Reshaping a nanobody against a bacterial acyl-CoA hydrolase

The binder covers a surface of this acyl-CoA hydrolase where a helix lies beside several strands and their adjoining loops, mixing greasy side chains with charged ones.

Target sequence: MQQELDSKTMQHHKLVLPEHMNHQGSLFGGYLLMWIDEVAYMTANLHFPGHRFVTIALDNVEFKHRIECGEIICFLALLEKQGNTSLTYRISVTGTREQSDKLLFETRVSFVSVDDKGKKVLLKI

Starting nanobody: EVQLVESGGGLVEAGGSLRLSCVASGLTFSTYSMAWFRQVPGQEREFVSHITAVLGPTYYADSVKGRFTISRDNAKNAMYLQMNELKPDDTAVYYCAAMRGPSHQPVYEVGYAFWGQGTQVTVSS

In silico complex, binder last:
């Protein structure tokens, strides 16, 4: 089980482009939240195929680290908790080039598995 | 403490228009996706419309598409629902709901962490 999950765990890289910048020249927080959710969602679907996942929580993220145009940042989602109908992923974002391996921030995304009517369903083993 | 307060409900004749507002406090509004749900007594809550955090895509239930428009003003911590061409079937209590970050499954109420108290809309024939 863990070995199979590890083989499907993704590192995802993003090049920060001019279109991602806020009016002060740093990465707009909305893109960061979008990328965090995307990486977590894709990882959950790869780890547990055949489920309909709904995001139910994304922990607070303080955007204290400035991320500038031209930086390459790396996202990693690791399964932290598996409940009967829910998953929690820890998402870490690190720098690569000038901020090599520096943890820029970390958060958690939680999902619940639902049927087509939005009712919670058990995760398949 | 997070609070969502709806306003703008009332009695309106069929074919008329009404604008609902939802004002949020106790959260960083721009990082939240917002939605409207409605409920007729004795029935399950029904998805009406959703507006995504920061980046702004909108979604509508088929029953309101073309008649209702969701919008937000992040400077005022407010979300709006413009309802045109109202029908008696639109009569319900309308709830404002919020979730952090984007949603891949905006129609399911389980994804929304915060809810308002609701505002009554009544459409007479």
């Amino acid at each position: 089980m863990q070995q199979e999950l590890d083989s499907k765990t993704m590192q995802h890289h993003k090049l920060v482009l001019p279109e991602h910048m806020n009016h002060q020249g740093s990465l707009f927080g909305g893109y960061l939240l979008m990328w965090i959710d995307e990486v977590a969602y894709m990882t959950a679907n790869l780890h547990f195929p055949g489920h309909r996942f709904v995001t139910i929580a994304l922990d607070n993220v303080e955007f204290k680290h400035r991320i500038e145009c031209g930086e390459i940042i790396c996202f990693l989602a690791l399964l932290e908790k598996q409940g009967n109908t829910s998953l929690t992923y820890r998402i870490s974002v690190t720098g690569t080039r000038e901020q090599s391996d520096k943890l820029l921030f970390e958060t958690r995304v939680s999902f619940v598995s639902v049927d087509d009517k939005g009712k919670k369903v058990l995760l398949k083993i | 403490e997070v609070q969502l307060v709806e306003s703008g409900g009332g009695l309106v004749e069929a074919g008329g228009s009404l604008r609902l507002s939802c004002v949020a406090s106790g959260l960083t509004f721009s990082t939240y996706s917002m939605a409207w749900f409605r409920q007729v007594p004795g029935q399950e809550r029904e998805f009406v419309s959703h507006i995504t955090a920061v980046l702004g895509p909108t979604y509508y239930a088929d029953s309101v598409k073309g008649r209702f428009t969701i919008s937000r003003d992040n400077a005022k911590n407010a979300m709006y629902l413009q309802m045109n061409e109202l029908k008696p079937d639109d009569t319900a209590v309308y709830y404002c709901a919020a979730m952090r970050g984007p949603s891949h499954q905006p129609v399911y109420e389980v994804g929304y962490a915060f809810w308002g108290q609701g505002t009554q809309v009544t459409v007479s024939s």

Residues are numbered sequentially along each chain, with no antibody numbering scheme. All structures and outcomes here are computed, and none has been checked by experiment. Each candidate is built on, and compared with, the best design so far, called the incumbent.

Q: In the binder's CDR3, S103 has no steady partner, while H104 hydrogen-bonds to target D37 and rests on Y41. What does S103F/H104F do to predicted affinity?

A: It lowers it sharply, leaving no reliable pose. Phenylalanine cannot make histidine's hydrogen bond, and two bulky rings may crowd the helix.

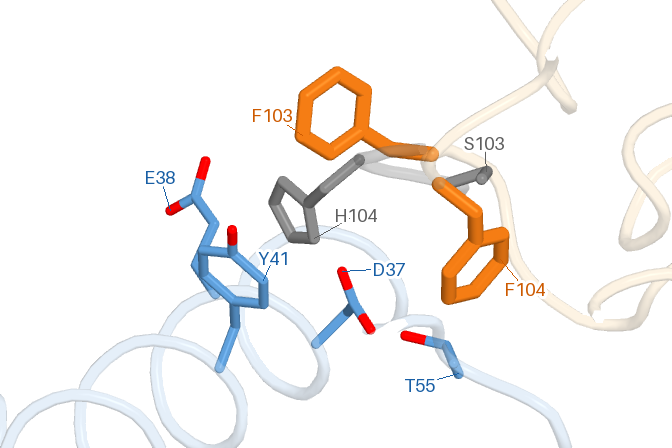
S103F/H104F overlaid on the earlier pose near target D37, E38, Y41 and T55, with old side chains gray, new ones orange and target residues blue. Only one of the repeated predictions is pictured each time, with dashes for its possible hydrogen bonds; some don't hold up in repeat predictions, and the text doesn't count them.

Q: Binder P102 touches target M34 and D37, and binder V110 touches target V54 and V112. Does P102T/V110I improve, impair or maintain predicted binding?

A: It likely improves it, and this candidate becomes the incumbent. T102 keeps only M34, while I110 adds K120. Binder V54 also trades target F28 for Y31 and M34. Isoleucine's extra carbon may fill the greasy strand surface better, though neither change is tested alone.

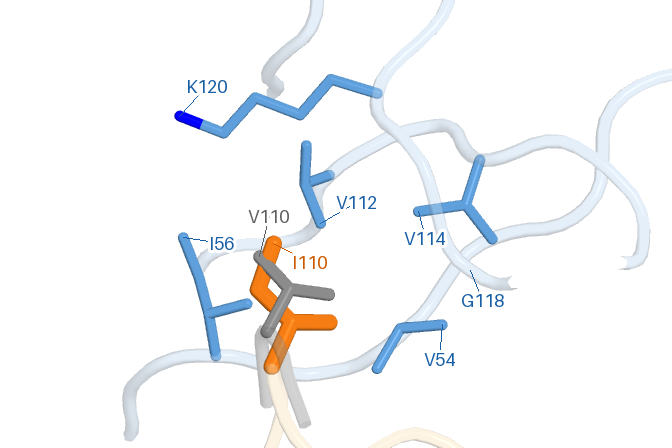
V110I near target V54, V112 and K120.

Q: Binder V54, in CDR2, meets target G30, Y31 and M34, and binder H104 now lies against target E38 and Y41. Does V54L/H104L do anything to binding?

A: Yes, it is predicted to weaken it greatly. L54 loses M34 and L104 loses E38. Leucine may fit poorly against the helix at 54, and it offers the acidic glutamate no polar partner at 104.

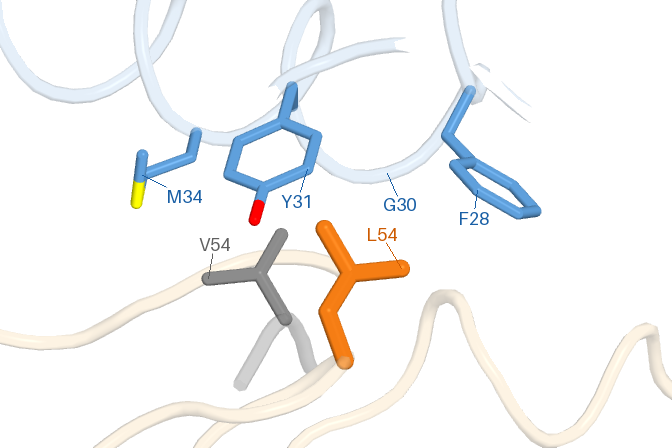
V54L near target G30, Y31 and M34.

Q: Binder T31, in CDR1, rests on target L33, and binder G111 grazes target V54, T55 and I56. Is T31N/G111I worth synthesizing if the goal is higher predicted affinity?

A: No, it is predicted to bind far worse, and no convincing complex emerges. Glycine has no side chain, so isoleucine may obstruct a close approach to the strand.

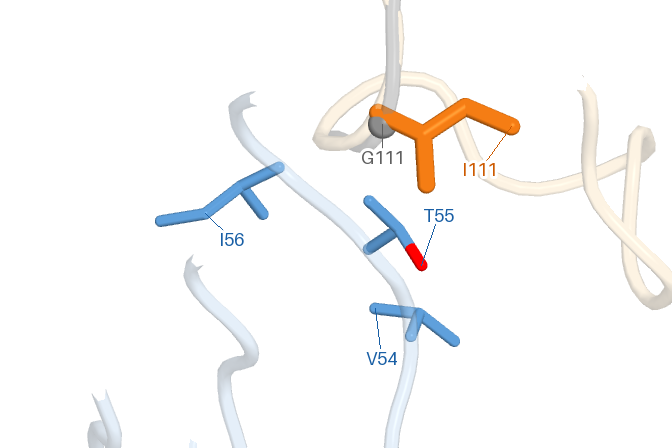
G111I near target V54, T55 and I56.

Q: Binder R100 touches target L33, L58 and N60, hydrogen-bonding to N60 and the L58 backbone, while binder T102 touches target M34. How does R100K/T102N affect predicted affinity?

A: It holds steady, so the incumbent stays. K100 retains the L58 contact and N60 bond but loses L33 and the backbone bond. N102 leaves M34 for D37, bonding through its own backbone, and binder M99 gains target T55. Gains and losses may cancel.

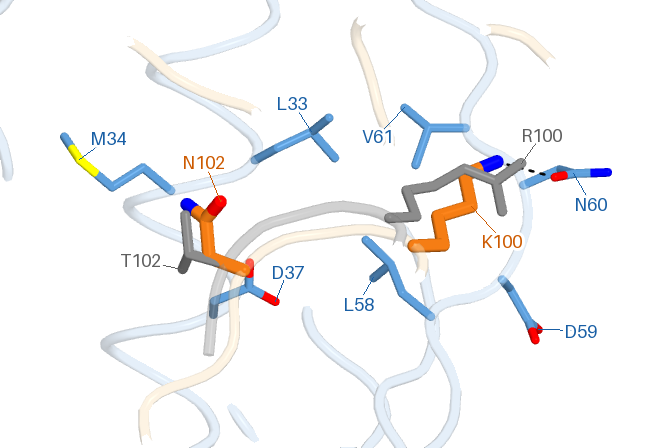
R100K/T102N near target M34, D37, L58 and N60.

Q: Binder Y108 lies against target R52, V54, D116, K117 and G118 and hydrogen-bonds to the D116 backbone. Binder I110 covers target V54, V112 and K120. Does Y108E/I110Y improve, impair or maintain modelled binding?

A: It likely impairs it severely, with no dependable pose. Glutamate gives up a broad ring and brings negative charge near D116, while tyrosine may be too large at 110.

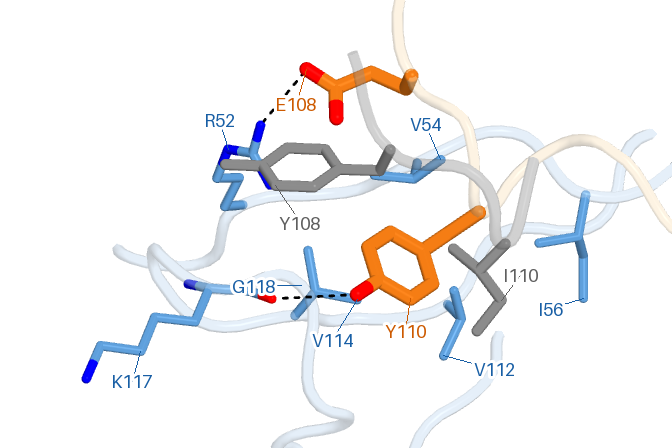
Y108E/I110Y near target R52, V54, V112 and K117.

Q: With binder T31 on target L33 and binder G111 skimming target V54 to I56, does T31D/G111L alter binding?

A: Yes, it is expected to weaken it greatly, and the model finds no trustworthy arrangement. Leucine may crowd the strand, and aspartate is a poor partner for greasy L33.

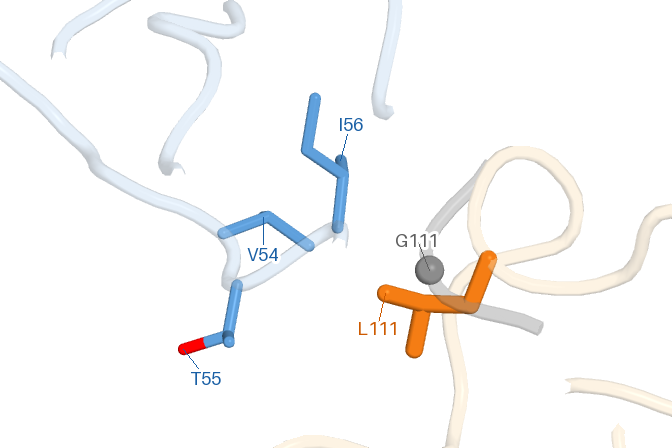
G111L near target V54, T55 and I56.

Q: Binder T102 contacts target M34, and binder I110 contacts target V54, V112 and K120. Is T102V/I110Q worth making?

A: No, predicted binding is much poorer, with no clear placement. Glutamine puts a polar amide against two valines, a plausible cost, although valine at 102 also removes a hydroxyl.

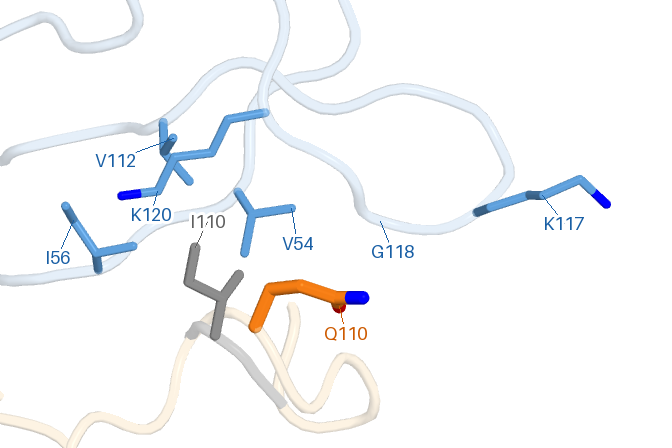
I110Q near target V54, V112 and K120.

Q: Binder T102 sits on target M34, while binder Q105 hydrogen-bonds to target Y41 and touches target V54. What does T102Y/Q105K do to predicted affinity?

A: It lowers it. Y102 reaches both M34 and D37. K105 keeps V54 but loses the Y41 bond and sits near positively charged R52, so repulsion may outweigh the added contact.

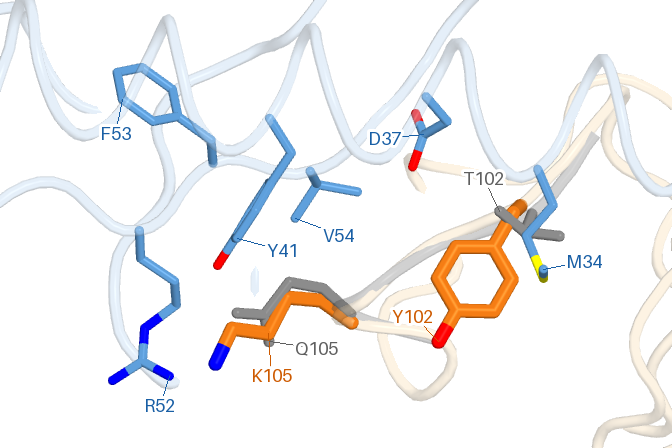
T102Y/Q105K near target M34, D37, Y41 and R52.

Q: Binder T102 meets target M34, and binder Y108 spans target R52, V54 and the D116 to G118 loop. Should T102V/Y108N improve, impair or maintain binding?

A: It is expected to impair it heavily, and no firm pose remains. Asparagine is probably too short to replace the ring, but T102V also appears in another poor candidate and may contribute.

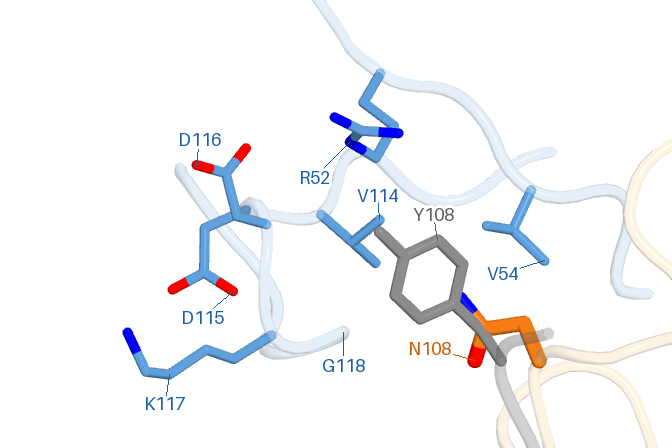
Y108N near target R52, V54, D116 and K117.

Q: Binder V54 touches target G30, Y31 and M34, and binder R100 touches target L33 and hydrogen-bonds to L58 and N60. Does V54S/R100Q do anything to binding?

A: Yes, it is predicted to strengthen it, making this the new incumbent. S54 keeps Y31 and M34, Q100 trades all of arginine's partners for V61, and binder M99 gains target T55. The contacts do not readily explain the gain, since hydrogen bonds disappear. Smaller side chains may let the loops settle more comfortably.

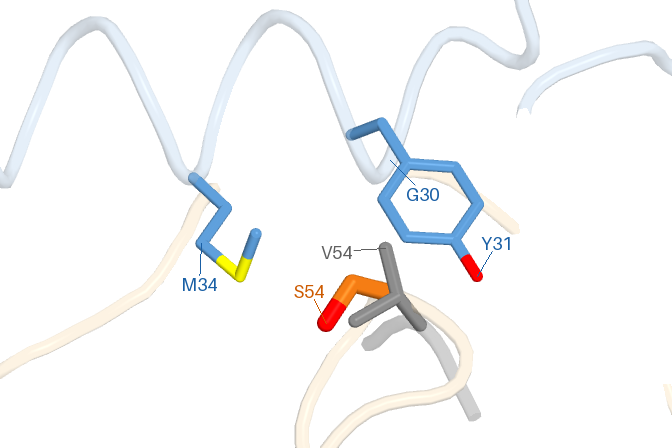
V54S near target G30, Y31 and M34.

Q: Binder S30 touches target F28, and binder G111 lightly brushes target V54 to I56. Is S30I/G111E worth synthesizing?

A: No, it is expected to bind far worse, and its placement is unresolved. Glutamate adds bulk and charge beside a largely nonpolar stretch. Its poor showing, like those of isoleucine and leucine, suggests little room at 111, though each comes with a CDR1 change.

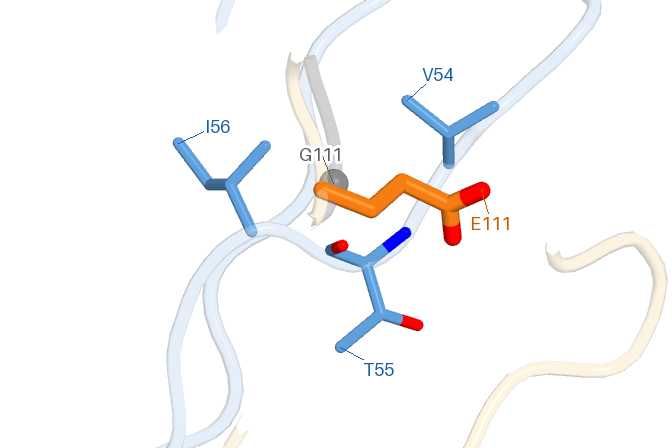
G111E near target V54, T55 and I56.

Q: Binder S30 rests on target F28, and binder S103 just brushes target D37 and T55. What does S30L/S103G do to predicted affinity?

A: It lowers it steeply. L30 still meets F28, G103 grazes D37, and binder T102 gains hydrogen bonds to D37. However, binder T31, S54 and M99 lose target F63, Y31 and T55, respectively. A bulkier CDR1 or a floppier CDR3 may disturb the wider fit.

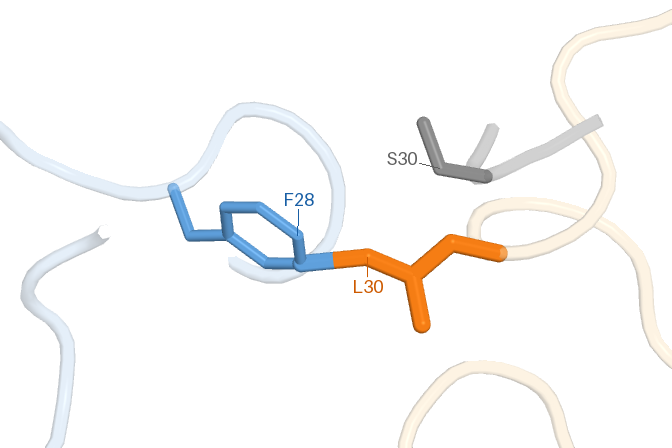
S30L beside target F28.

Q: Binder T102 touches target M34, and binder H104 touches target E38 and Y41. Does T102K/H104F improve, impair or maintain computed binding?

A: It likely impairs it badly, yielding no credible pose. Lysine might seem suited to nearby D37, but its length may be awkward. As with the earlier changes at 104, a polar ring is lost beside acidic residues.

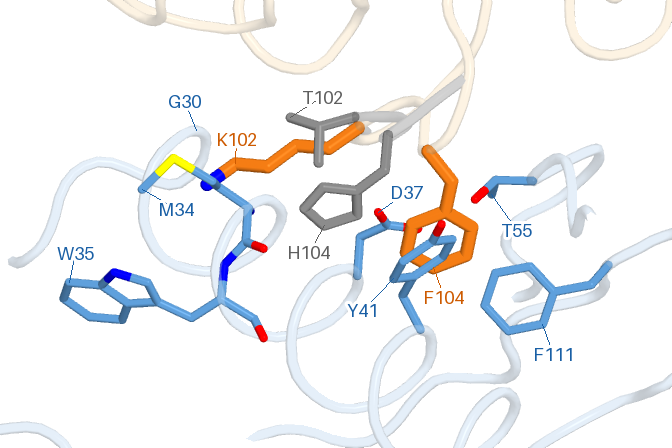
T102K/H104F overlaid on the earlier pose near target M34, D37 and Y41.

Q: Binder Y108 now hydrogen-bonds to target R52 as well as the D116 backbone, and binder I110 lies on target V54, V112 and K120. Does Y108F/I110F affect binding?

A: Yes, modelled binding weakens greatly, with no settled pose. Phenylalanine keeps the ring at 108 but lacks the hydrogen-bonding hydroxyl. At 110 it may, like tyrosine, be too bulky.

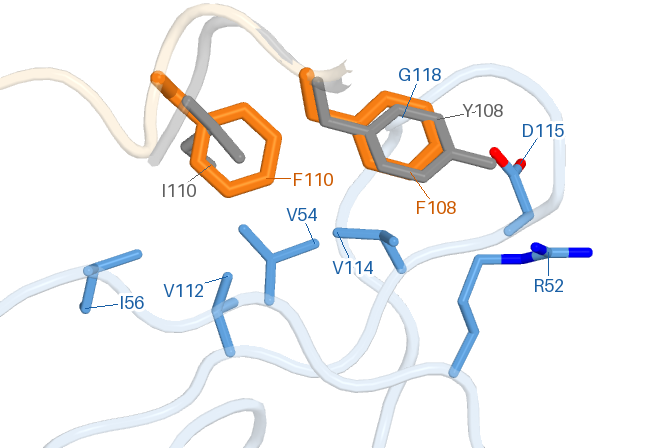
Y108F/I110F near target R52, V54, V112 and G118.

Q: Binder S103 grazes target D37 and T55, while binder Y108 bridges target R52, V54 and the D116 loop. Is S103N/Y108N worth making?

A: No, it is predicted to bind far worse and has no reliable position on the target. Losing tyrosine's reach is a likely cause, though asparagine at 103 could also crowd the interface.

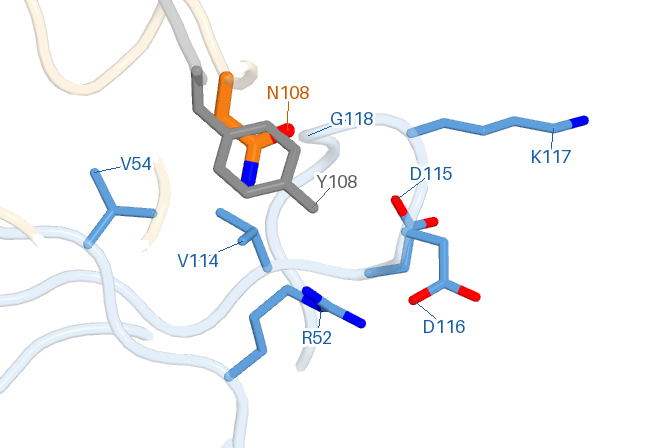
Y108N near target R52, V54, D116 and G118.

The best design carries P102T/V110I and V54S/R100Q. Its predicted binding is far better than the start's, with moderate confidence in the interface.

Final nanobody: EVQLVESGGGLVEAGGSLRLSCVASGLTFSTYSMAWFRQVPGQEREFVSHITASLGPTYYADSVKGRFTISRDNAKNAMYLQMNELKPDDTAVYYCAAMQGTSHQPVYEIGYAFWGQGTQVTVSS

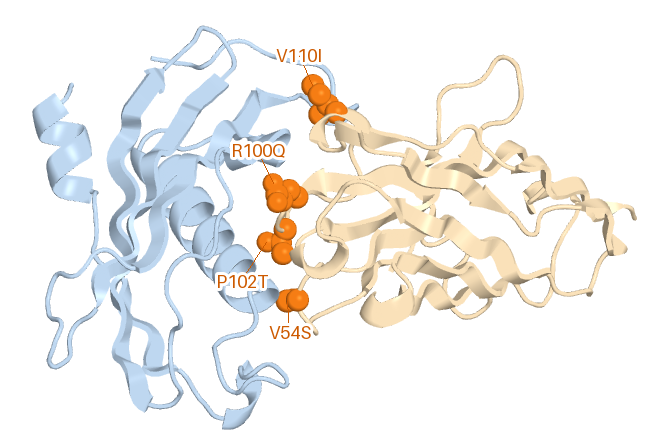
The final complex, with the target pale blue, the binder pale orange and side chains that differ from the start as orange spheres.

Because every change comes paired, this target's preferences are inferences. The predictions favor a CDR3 that carries most of the interface: tyrosine at 108 between target R52 and the D116 loop, a medium aliphatic residue such as isoleucine at 110 over target V54 and V112, histidine at 104 beside E38 and Y41, and neutral glutamine at 105 bonding to Y41. They also favor modest polar residues at binder S54 and T102 against the helix, and Q100 against target V61, with binder S30, T31 and L55 covering target F28, Y31, L33 and F63. They argue against any side chain at 111, rings or an amide at 110, nonpolar replacements at 104, positive charge near target R52, and replacing binder S30, S103 or Y108.